A binder at this site has to cover nonpolar side chains while satisfying the backbone and amide groups of the loops around them. The target is a DUF1653 domain-containing protein from Faecalibaculum rodentium, and the binder is an antibody Fv. All structures described here, like every gain, loss or neutral effect, are computed rather than measured.

Target sequence: MSCIGFDTLHIGGQYRHFKGDVYTVIGAANDVDDMNSPLVVYMDASGILWARRLSDFMSEVDREKYPDADQDTRFKYIGERVEAV

Starting design: VH: DVQLQESGPSLVKPSQTLSLTCSVTGDALTLNVWSWIRKFPGNRLEYMGYVKKDGSTDYNPSLKSRISITRDTSKNQYYLDLNSVTTEDTATYYCANLQNGYWGQGTLVTVSA VL: DIVLTQSPATLSVTPGNSVSLSCRASQSIDLYLHWYQQKSHESPRLLIKFALIRMSGIPSRFSGSGSGTDFTLSINSVETEDFGMYFCQQTESKPFTFGGGTKLEIK

Here is the predicted structure of the unmutated complex.
Amino acid sequence: MSCIGFDTLHIGGQYRHFKGDVYTVIGAANDVDDMNSPLVVYMDASGILWARRLSDFMSEVDREKYPDADQDTRFKYIGERVEAV
Amino acid sequence: DVQLQESGPSLVKPSQTLSLTCSVTGDALTLNVWSWIRKFPGNRLEYMGYVKKDGSTDYNPSLKSRISITRDTSKNQYYLDLNSVTTEDTATYYCANLQNGYWGQGTLVTVSA
Amino acid sequence: DIVLTQSPATLSVTPGNSVSLSCRASQSIDLYLHWYQQKSHESPRLLIKFALIRMSGIPSRFSGSGSGTDFTLSINSVETEDFGMYFCQQTESKPFTFGGGTKLEIK
Repeated sequence: MSCIGFDTLHIGGQYRHFKGDVYTVIGAANDVDDMNSPLVVYMDASGILWARRLSDFMSEVDREKYPDADQDTRFKYIGERVEAV
Repeated sequence: DVQLQESGPSLVKPSQTLSLTCSVTGDALTLNVWSWIRKFPGNRLEYMGYVKKDGSTDYNPSLKSRISITRDTSKNQYYLDLNSVTTEDTATYYCANLQNGYWGQGTLVTVSA
Repeated sequence: DIVLTQSPATLSVTPGNSVSLSCRASQSIDLYLHWYQQKSHESPRLLIKFALIRMSGIPSRFSGSGSGTDFTLSINSVETEDFGMYFCQQTESKPFTFGGGTKLEIK
């Protein structure tokens, strides 16, 4: 049933978590212990960095736990960060 | 920057062993995984095998009885030996680090009487 | 072995138009699919890794999408340097396998 695949990871882009917070994807990183399972590194509004497996970052919201979520994916691309450098 | 370069004979007779060398610069063999891939006439690509960081190997089962991949870390080179070749083994042979997408230029090996 | 079926085999396009290249796996490979470009007399060039990650130095007109069994490489506004062969490769299961390729050519 899930014929809709994931979209390209937008490095430098902003993503909304389904609970509302907005993050900026910093990049993808290798896991030295598992080189075939890259991590997405992302930053919250306070400047704190987080890491999550690519497949988990791109995964869908658990609708059994959060039936009222207004997006299908745990993180939704909402555009590039429009900032001065 | 990492560079890979294949070297070896361009012509091999049937039943002989095809032997190729990959010279690697810009990275140490013990720090990555190093592969051999070949491209047949007609653009079909075939993964042949690799040598891991610890020196152990993994081979395509279709080649397992005929293939050997070895390395010499002091020369920063790794090698392909393919035994008992036939004309079906005519291909362009590439050495590669697939993790980072680095490939050599490729070397055409023709198997012919 | 996991079979990767690429379609179409040949795709003719006028520069400036956008195209999508398909790769379908015979079983789920999650995100372990990679896209390569190979021009005449050149070695393969890695474009997209893990289906979704565009490699450094690859123009933004290239993008990858999909998961599981159905994957797409999209090229927005094809440029003349984009013509050549495109291959997908899976690394979910050994032996690693490649698709048969799509030839992108000028219309």

Numbering is sequential along each chain and follows no antibody scheme. In the starting complex, VL L52 of CDR-L2 lies against target F6, D7, T8 and M58 and forms a backbone hydrogen bond with target L9. Framework residues VL G64 and G66 pair with the backbone of the same loop, at target T8 and F6. VL F50, VL Y32 and VH Q99 meet another loop, which carries target M35, N36 and P38. Each variant is made from and compared with the reference, meaning the best design so far.

Variant 1 combines VL L31P, Y32K, F50N and L52F and is predicted to destabilize the complex severely. In the reference, VL L31 rests on target F6, L54 and S55, VL Y32 on target N36, and VL F50 on target N36 and P38. The variant cannot be placed reliably, so lost packing at VL 50 and crowding at VL 52 are only possible explanations.

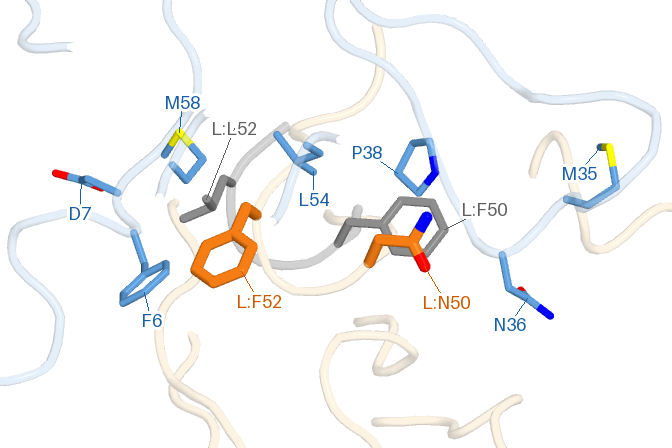
VL L52F and F50N near target F6, N36, P38 and M58, with old side chains in gray, new ones in orange and target residues in blue. Dashes in these pictures mark polar contacts in a single prediction; only those that persist from model to model count as bonds in the text.

Variant 2, VH Q99I with VL F50L, comes out far behind in the prediction. VH Q99, in CDR-H3, contacts target M35 and hydrogen-bonds to its backbone. The new contacts are uncertain, but an isoleucine side chain cannot make that bond, and leucine offers target P38 no flat ring.

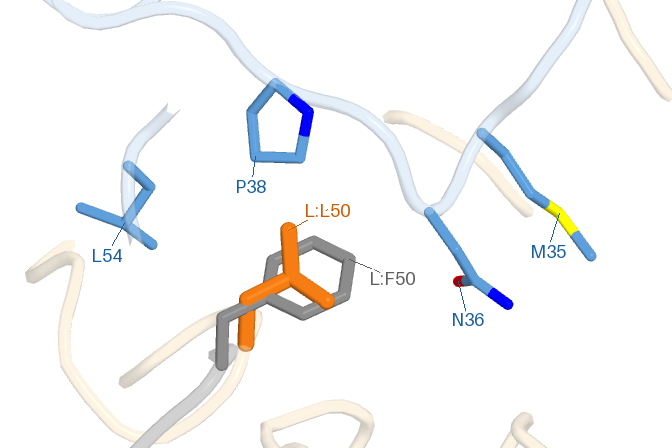
VL F50L beside target M35, N36, P38 and L54.

For variant 3, VH Q99D with VL L52G, I53K and R54Y, the predicted effect is strongly negative. Glycine removes the VL 52 side chain, and lysine brings charge where VL I53 meets the nonpolar target A28 and L54. Either could be costly, although no dependable structure is available to distinguish them.

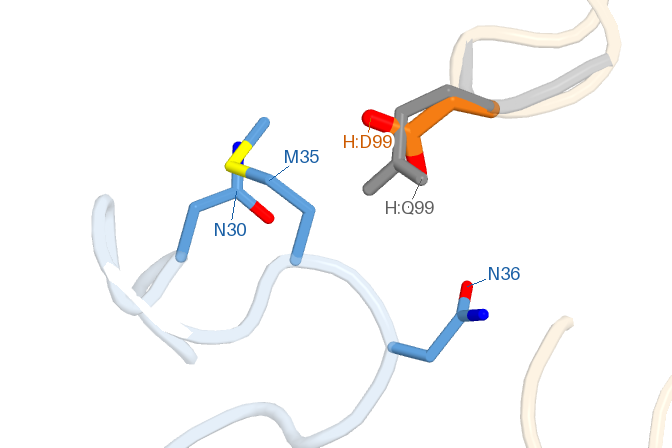
VH Q99D laid onto the reference pose, near target N30, M35 and N36.

Variant 4 carries VH Q99N with VL Y32Q, F50Y and I53M and is much less likely to bind, by the model. Its binding geometry is unresolved. The shorter amide at VH 99 may fail to reach the target M35 backbone, while the VL mutations alter side chains that lay against target N36, P38, A28 and L54.

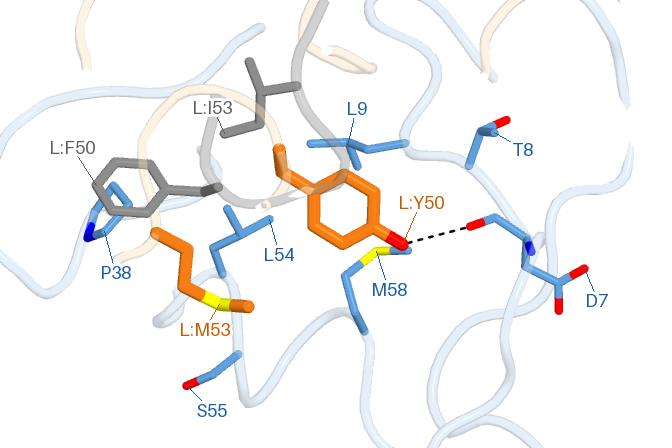
VL F50Y and I53M with target residues including L9, P38 and L54.

Variant 5, VL L31N, Y32F, F50Y and L52V, is predicted to be deleterious, though less so than the preceding variants. Asparagine is more polar than leucine and valine is shorter, so both could weaken the packing around target F6. With no trustworthy pose, the contacts do not explain the milder loss.

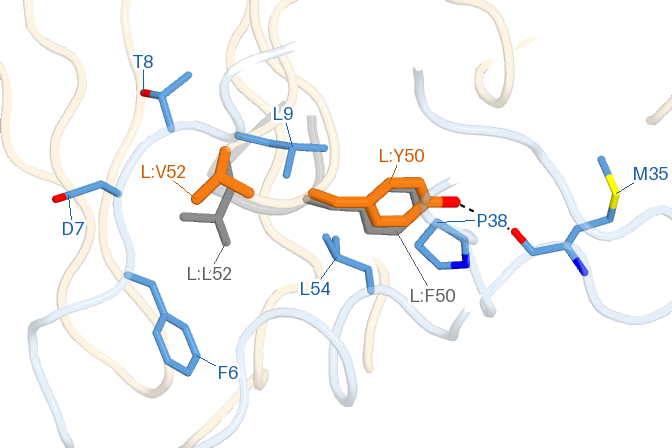
VL L52V and F50Y near target F6, T8, P38 and L54.

In variant 6, VL F50I and L52E are predicted to destabilize the complex greatly. The model settles on no clear arrangement. A glutamate in place of the leucine would sit beside target F6, M58 and the acidic D7, where desolvating a negative charge is probably unfavorable.

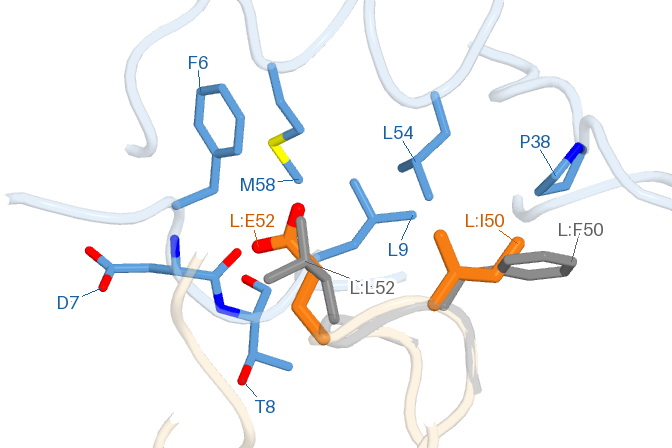
VL L52E and F50I superimposed on the reference pose, with target F6, D7, P38 and M58.

Variant 7 pairs VL L31F with F50L and falls far behind in the prediction. One mutation adds a ring near target F6, and the other removes the ring that covered target N36 and P38. The resulting contacts are unknown, and this comparison alone cannot apportion the loss.

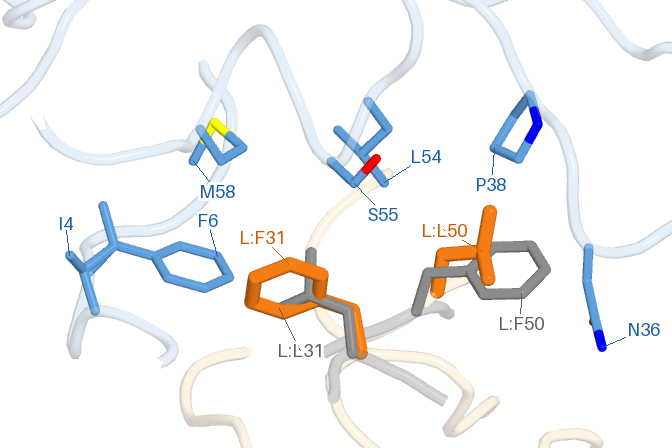
VL L31F and F50L among target F6, N36, P38, S55 and M58.

With VL L31F, F50S, L52E and I53A, variant 8 has a strongly negative predicted effect. No reliable complex emerges, plausibly because CDR-L2 gives up much of the nonpolar surface it presented to target F6, A28, P38 and L54.

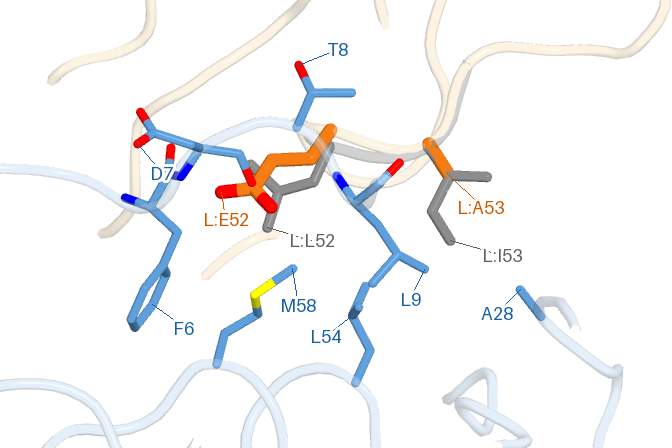
VL L52E and I53A laid onto the reference pose, near target F6, A28, L54 and M58.

Variant 9, VL L52A and R54Y, is far less likely to bind, by the model. Its pose is uncertain. Because VL R54 only grazes target T8, shortening the well-packed leucine seems the likelier cause, although the new tyrosine may contribute.

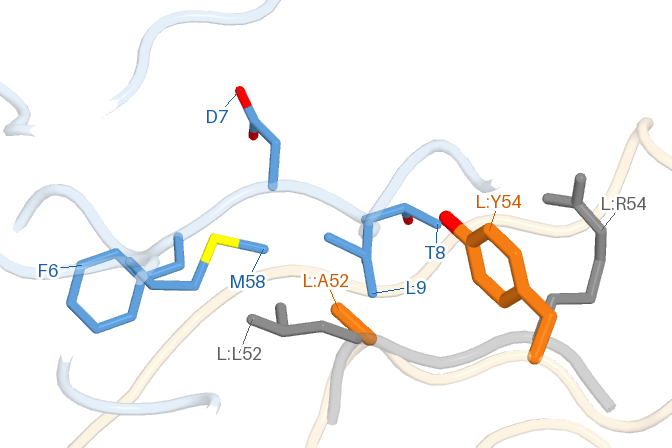
VL L52A and R54Y superimposed on the reference pose, with target F6 to L9 and M58.

Variant 10, VL R54L and F96Y, is predicted to be neutral. The marginal contact of VL 54 with target T8 disappears, and VL Y96 in CDR-L3 just reaches target N36. Both changes appear peripheral, and neither is carried forward.

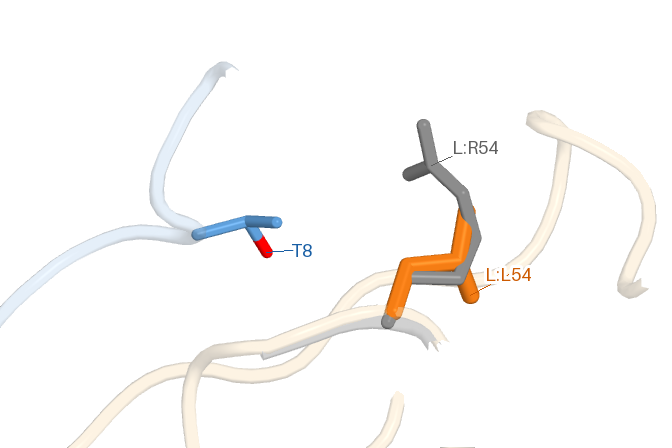
VL R54L and target T8.

Variant 11 joins VH N32D to VL L31F and comes out ahead in the prediction. At VL 31, in CDR-L1, phenylalanine keeps the contacts with target F6 and S55 and exchanges target L54 for M58. Aromatic rings generally pack well against phenylalanine and methionine, and VH 32 has no persistent target contact before or after. VL L31F is therefore the likelier source of the gain, though it is not isolated, which in turn casts suspicion on VL F50L in variant 7. Both mutations of variant 11 enter the reference.

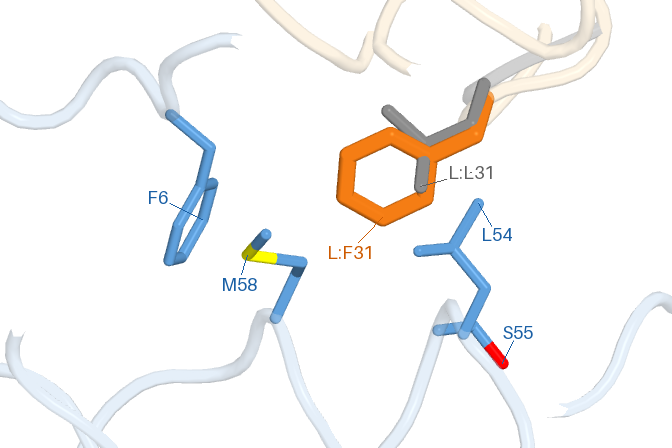
VL L31F with target F6, L54, S55 and M58.

Variant 12, VL F31I and L52P, is predicted to be highly deleterious. Both reference residues contact target F6 and M58, and their replacements cannot be located with confidence. Proline also lacks an amide hydrogen and restricts the backbone, which may disturb the pairing with target L9.

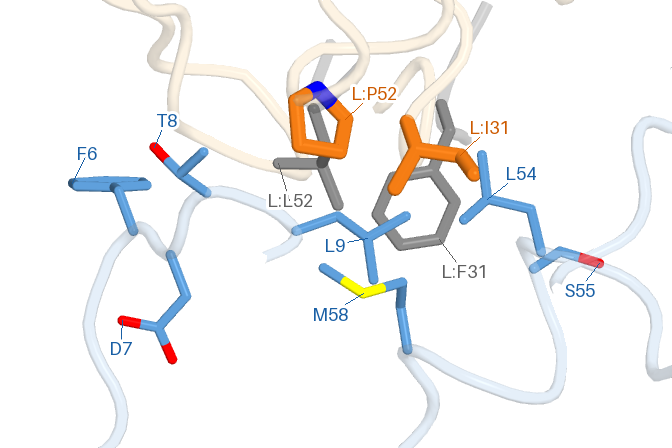
VL L52P and F31I near target F6, L9, S55 and M58.

Variant 13 introduces VL D30E, Y32K, T91N and E92K, which together are predicted to stabilize the complex substantially. VL N91 retains the backbone hydrogen bond that threonine made to target N36 and adds a side-chain bond, as suits an amide able to both donate and accept. VL K32 still lies against target N36 but loses the bond that tyrosine made to its backbone in the reference. Elsewhere, VL S65 gains contact with target D7, while VL 30 and 92 remain without steady contacts. The new hydrogen bond is a plausible contributor, but the credit belongs to the set, and all four mutations are carried forward.

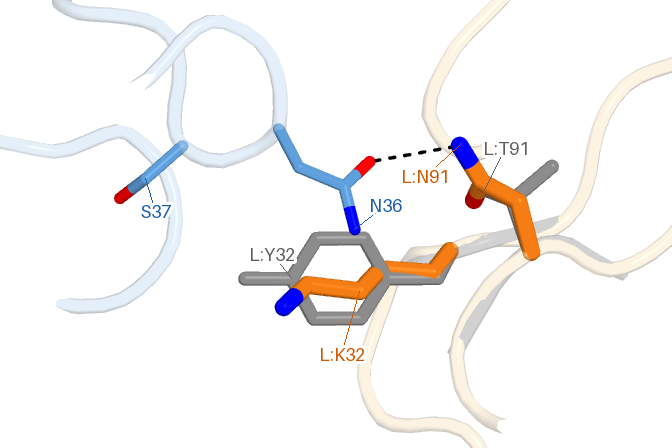
VL T91N and Y32K beside target N36 and S37.

For variant 14, VH N100W with VL K32L, F50H and R54Q, the predicted effect is sharply negative. VH N100 only brushes target N30 and M35, yet tryptophan may be too large there, and histidine presents a smaller, more polar ring to target P38. Neither idea can be checked, since the binding mode is poorly defined.

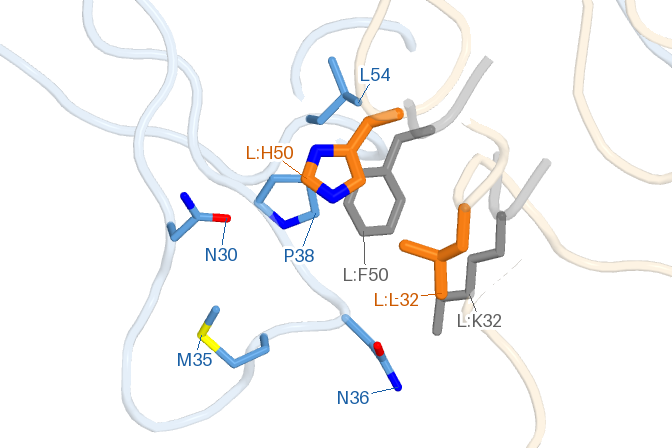
VL F50H and K32L near target N30, M35, N36 and P38.

Variant 15, VL K32L, L52H, I53Y and R54H, comes out far behind the reference in the prediction. In that reference, VL I53 fits against target A28, P38 and L54, and VL R54 rests on target T8. Consecutive rings may not fit this stretch of CDR-L2, although the variant yields no credible pose to show it.

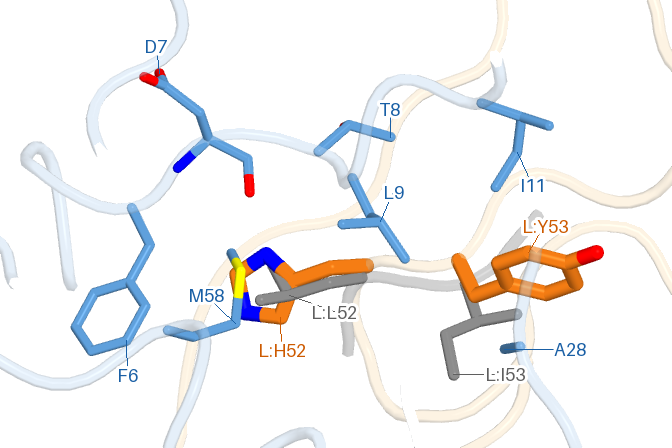
VL L52H and I53Y with target F6, T8, A28 and M58.

Variant 16, VL F31S, F50R, I53V and N91I, is predicted to destabilize the complex heavily. Its contacts are undetermined, but the mutations remove the rings facing target F6 and P38, along with the amide that bonded to target N36.

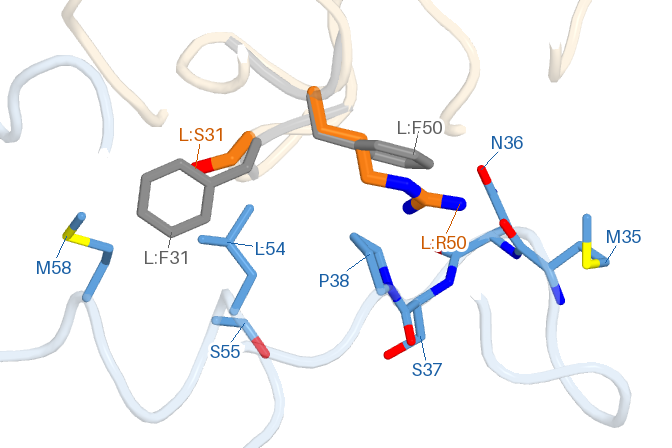
VL F50R and F31S laid onto the reference pose, near target N36, P38, S55 and M58.

The best design is variant 13, which differs from the start by VH N32D and VL D30E, L31F, Y32K, T91N and E92K. It comes out far ahead of the starting design in the prediction, and its interface is modelled with confidence.

Final design: VH: DVQLQESGPSLVKPSQTLSLTCSVTGDALTLDVWSWIRKFPGNRLEYMGYVKKDGSTDYNPSLKSRISITRDTSKNQYYLDLNSVTTEDTATYYCANLQNGYWGQGTLVTVSA VL: DIVLTQSPATLSVTPGNSVSLSCRASQSIEFKLHWYQQKSHESPRLLIKFALIRMSGIPSRFSGSGSGTDFTLSINSVETEDFGMYFCQQNKSKPFTFGGGTKLEIK

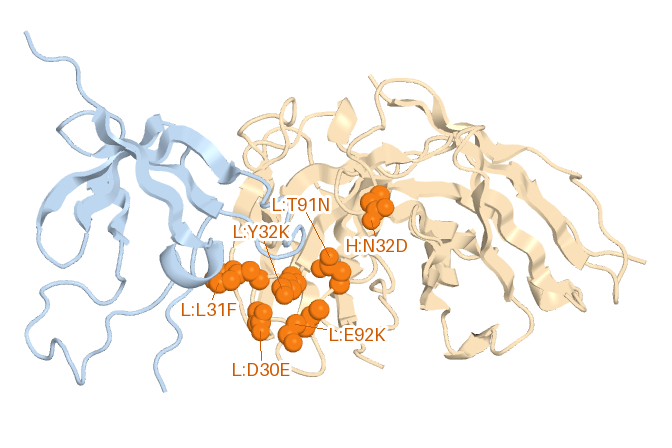
The final complex, with the target in pale blue, the binder in pale orange and side chains that differ from the start as orange spheres.

The predictions favor an interface carried mainly by VL and centered on a nonpolar CDR-L2. They support phenylalanine at VL 50 against target N36 and P38, leucine at VL 52 against target F6 and M58, and isoleucine at VL 53 against target A28, P38 and L54. The backbones of VL L52, G64 and G66 pair with the target loop from F6 to L9. Around this core, the favored design has an aromatic ring at VL 31 for target F6 and M58, a hydrogen-bonding amide at VL 91 for target N36, and glutamine at VH 99 beside target M35. VL 32 can meet target N36 with either tyrosine or lysine.

The predictions argue most against replacing VL F50 or L52. Every variant that changes either falls behind, whether the new residue is smaller, larger, charged or chemically similar. Since no mutation is tested alone, these preferences are inferences from combinations, and they point toward preserving the core while refining packing and hydrogen bonds at its edges.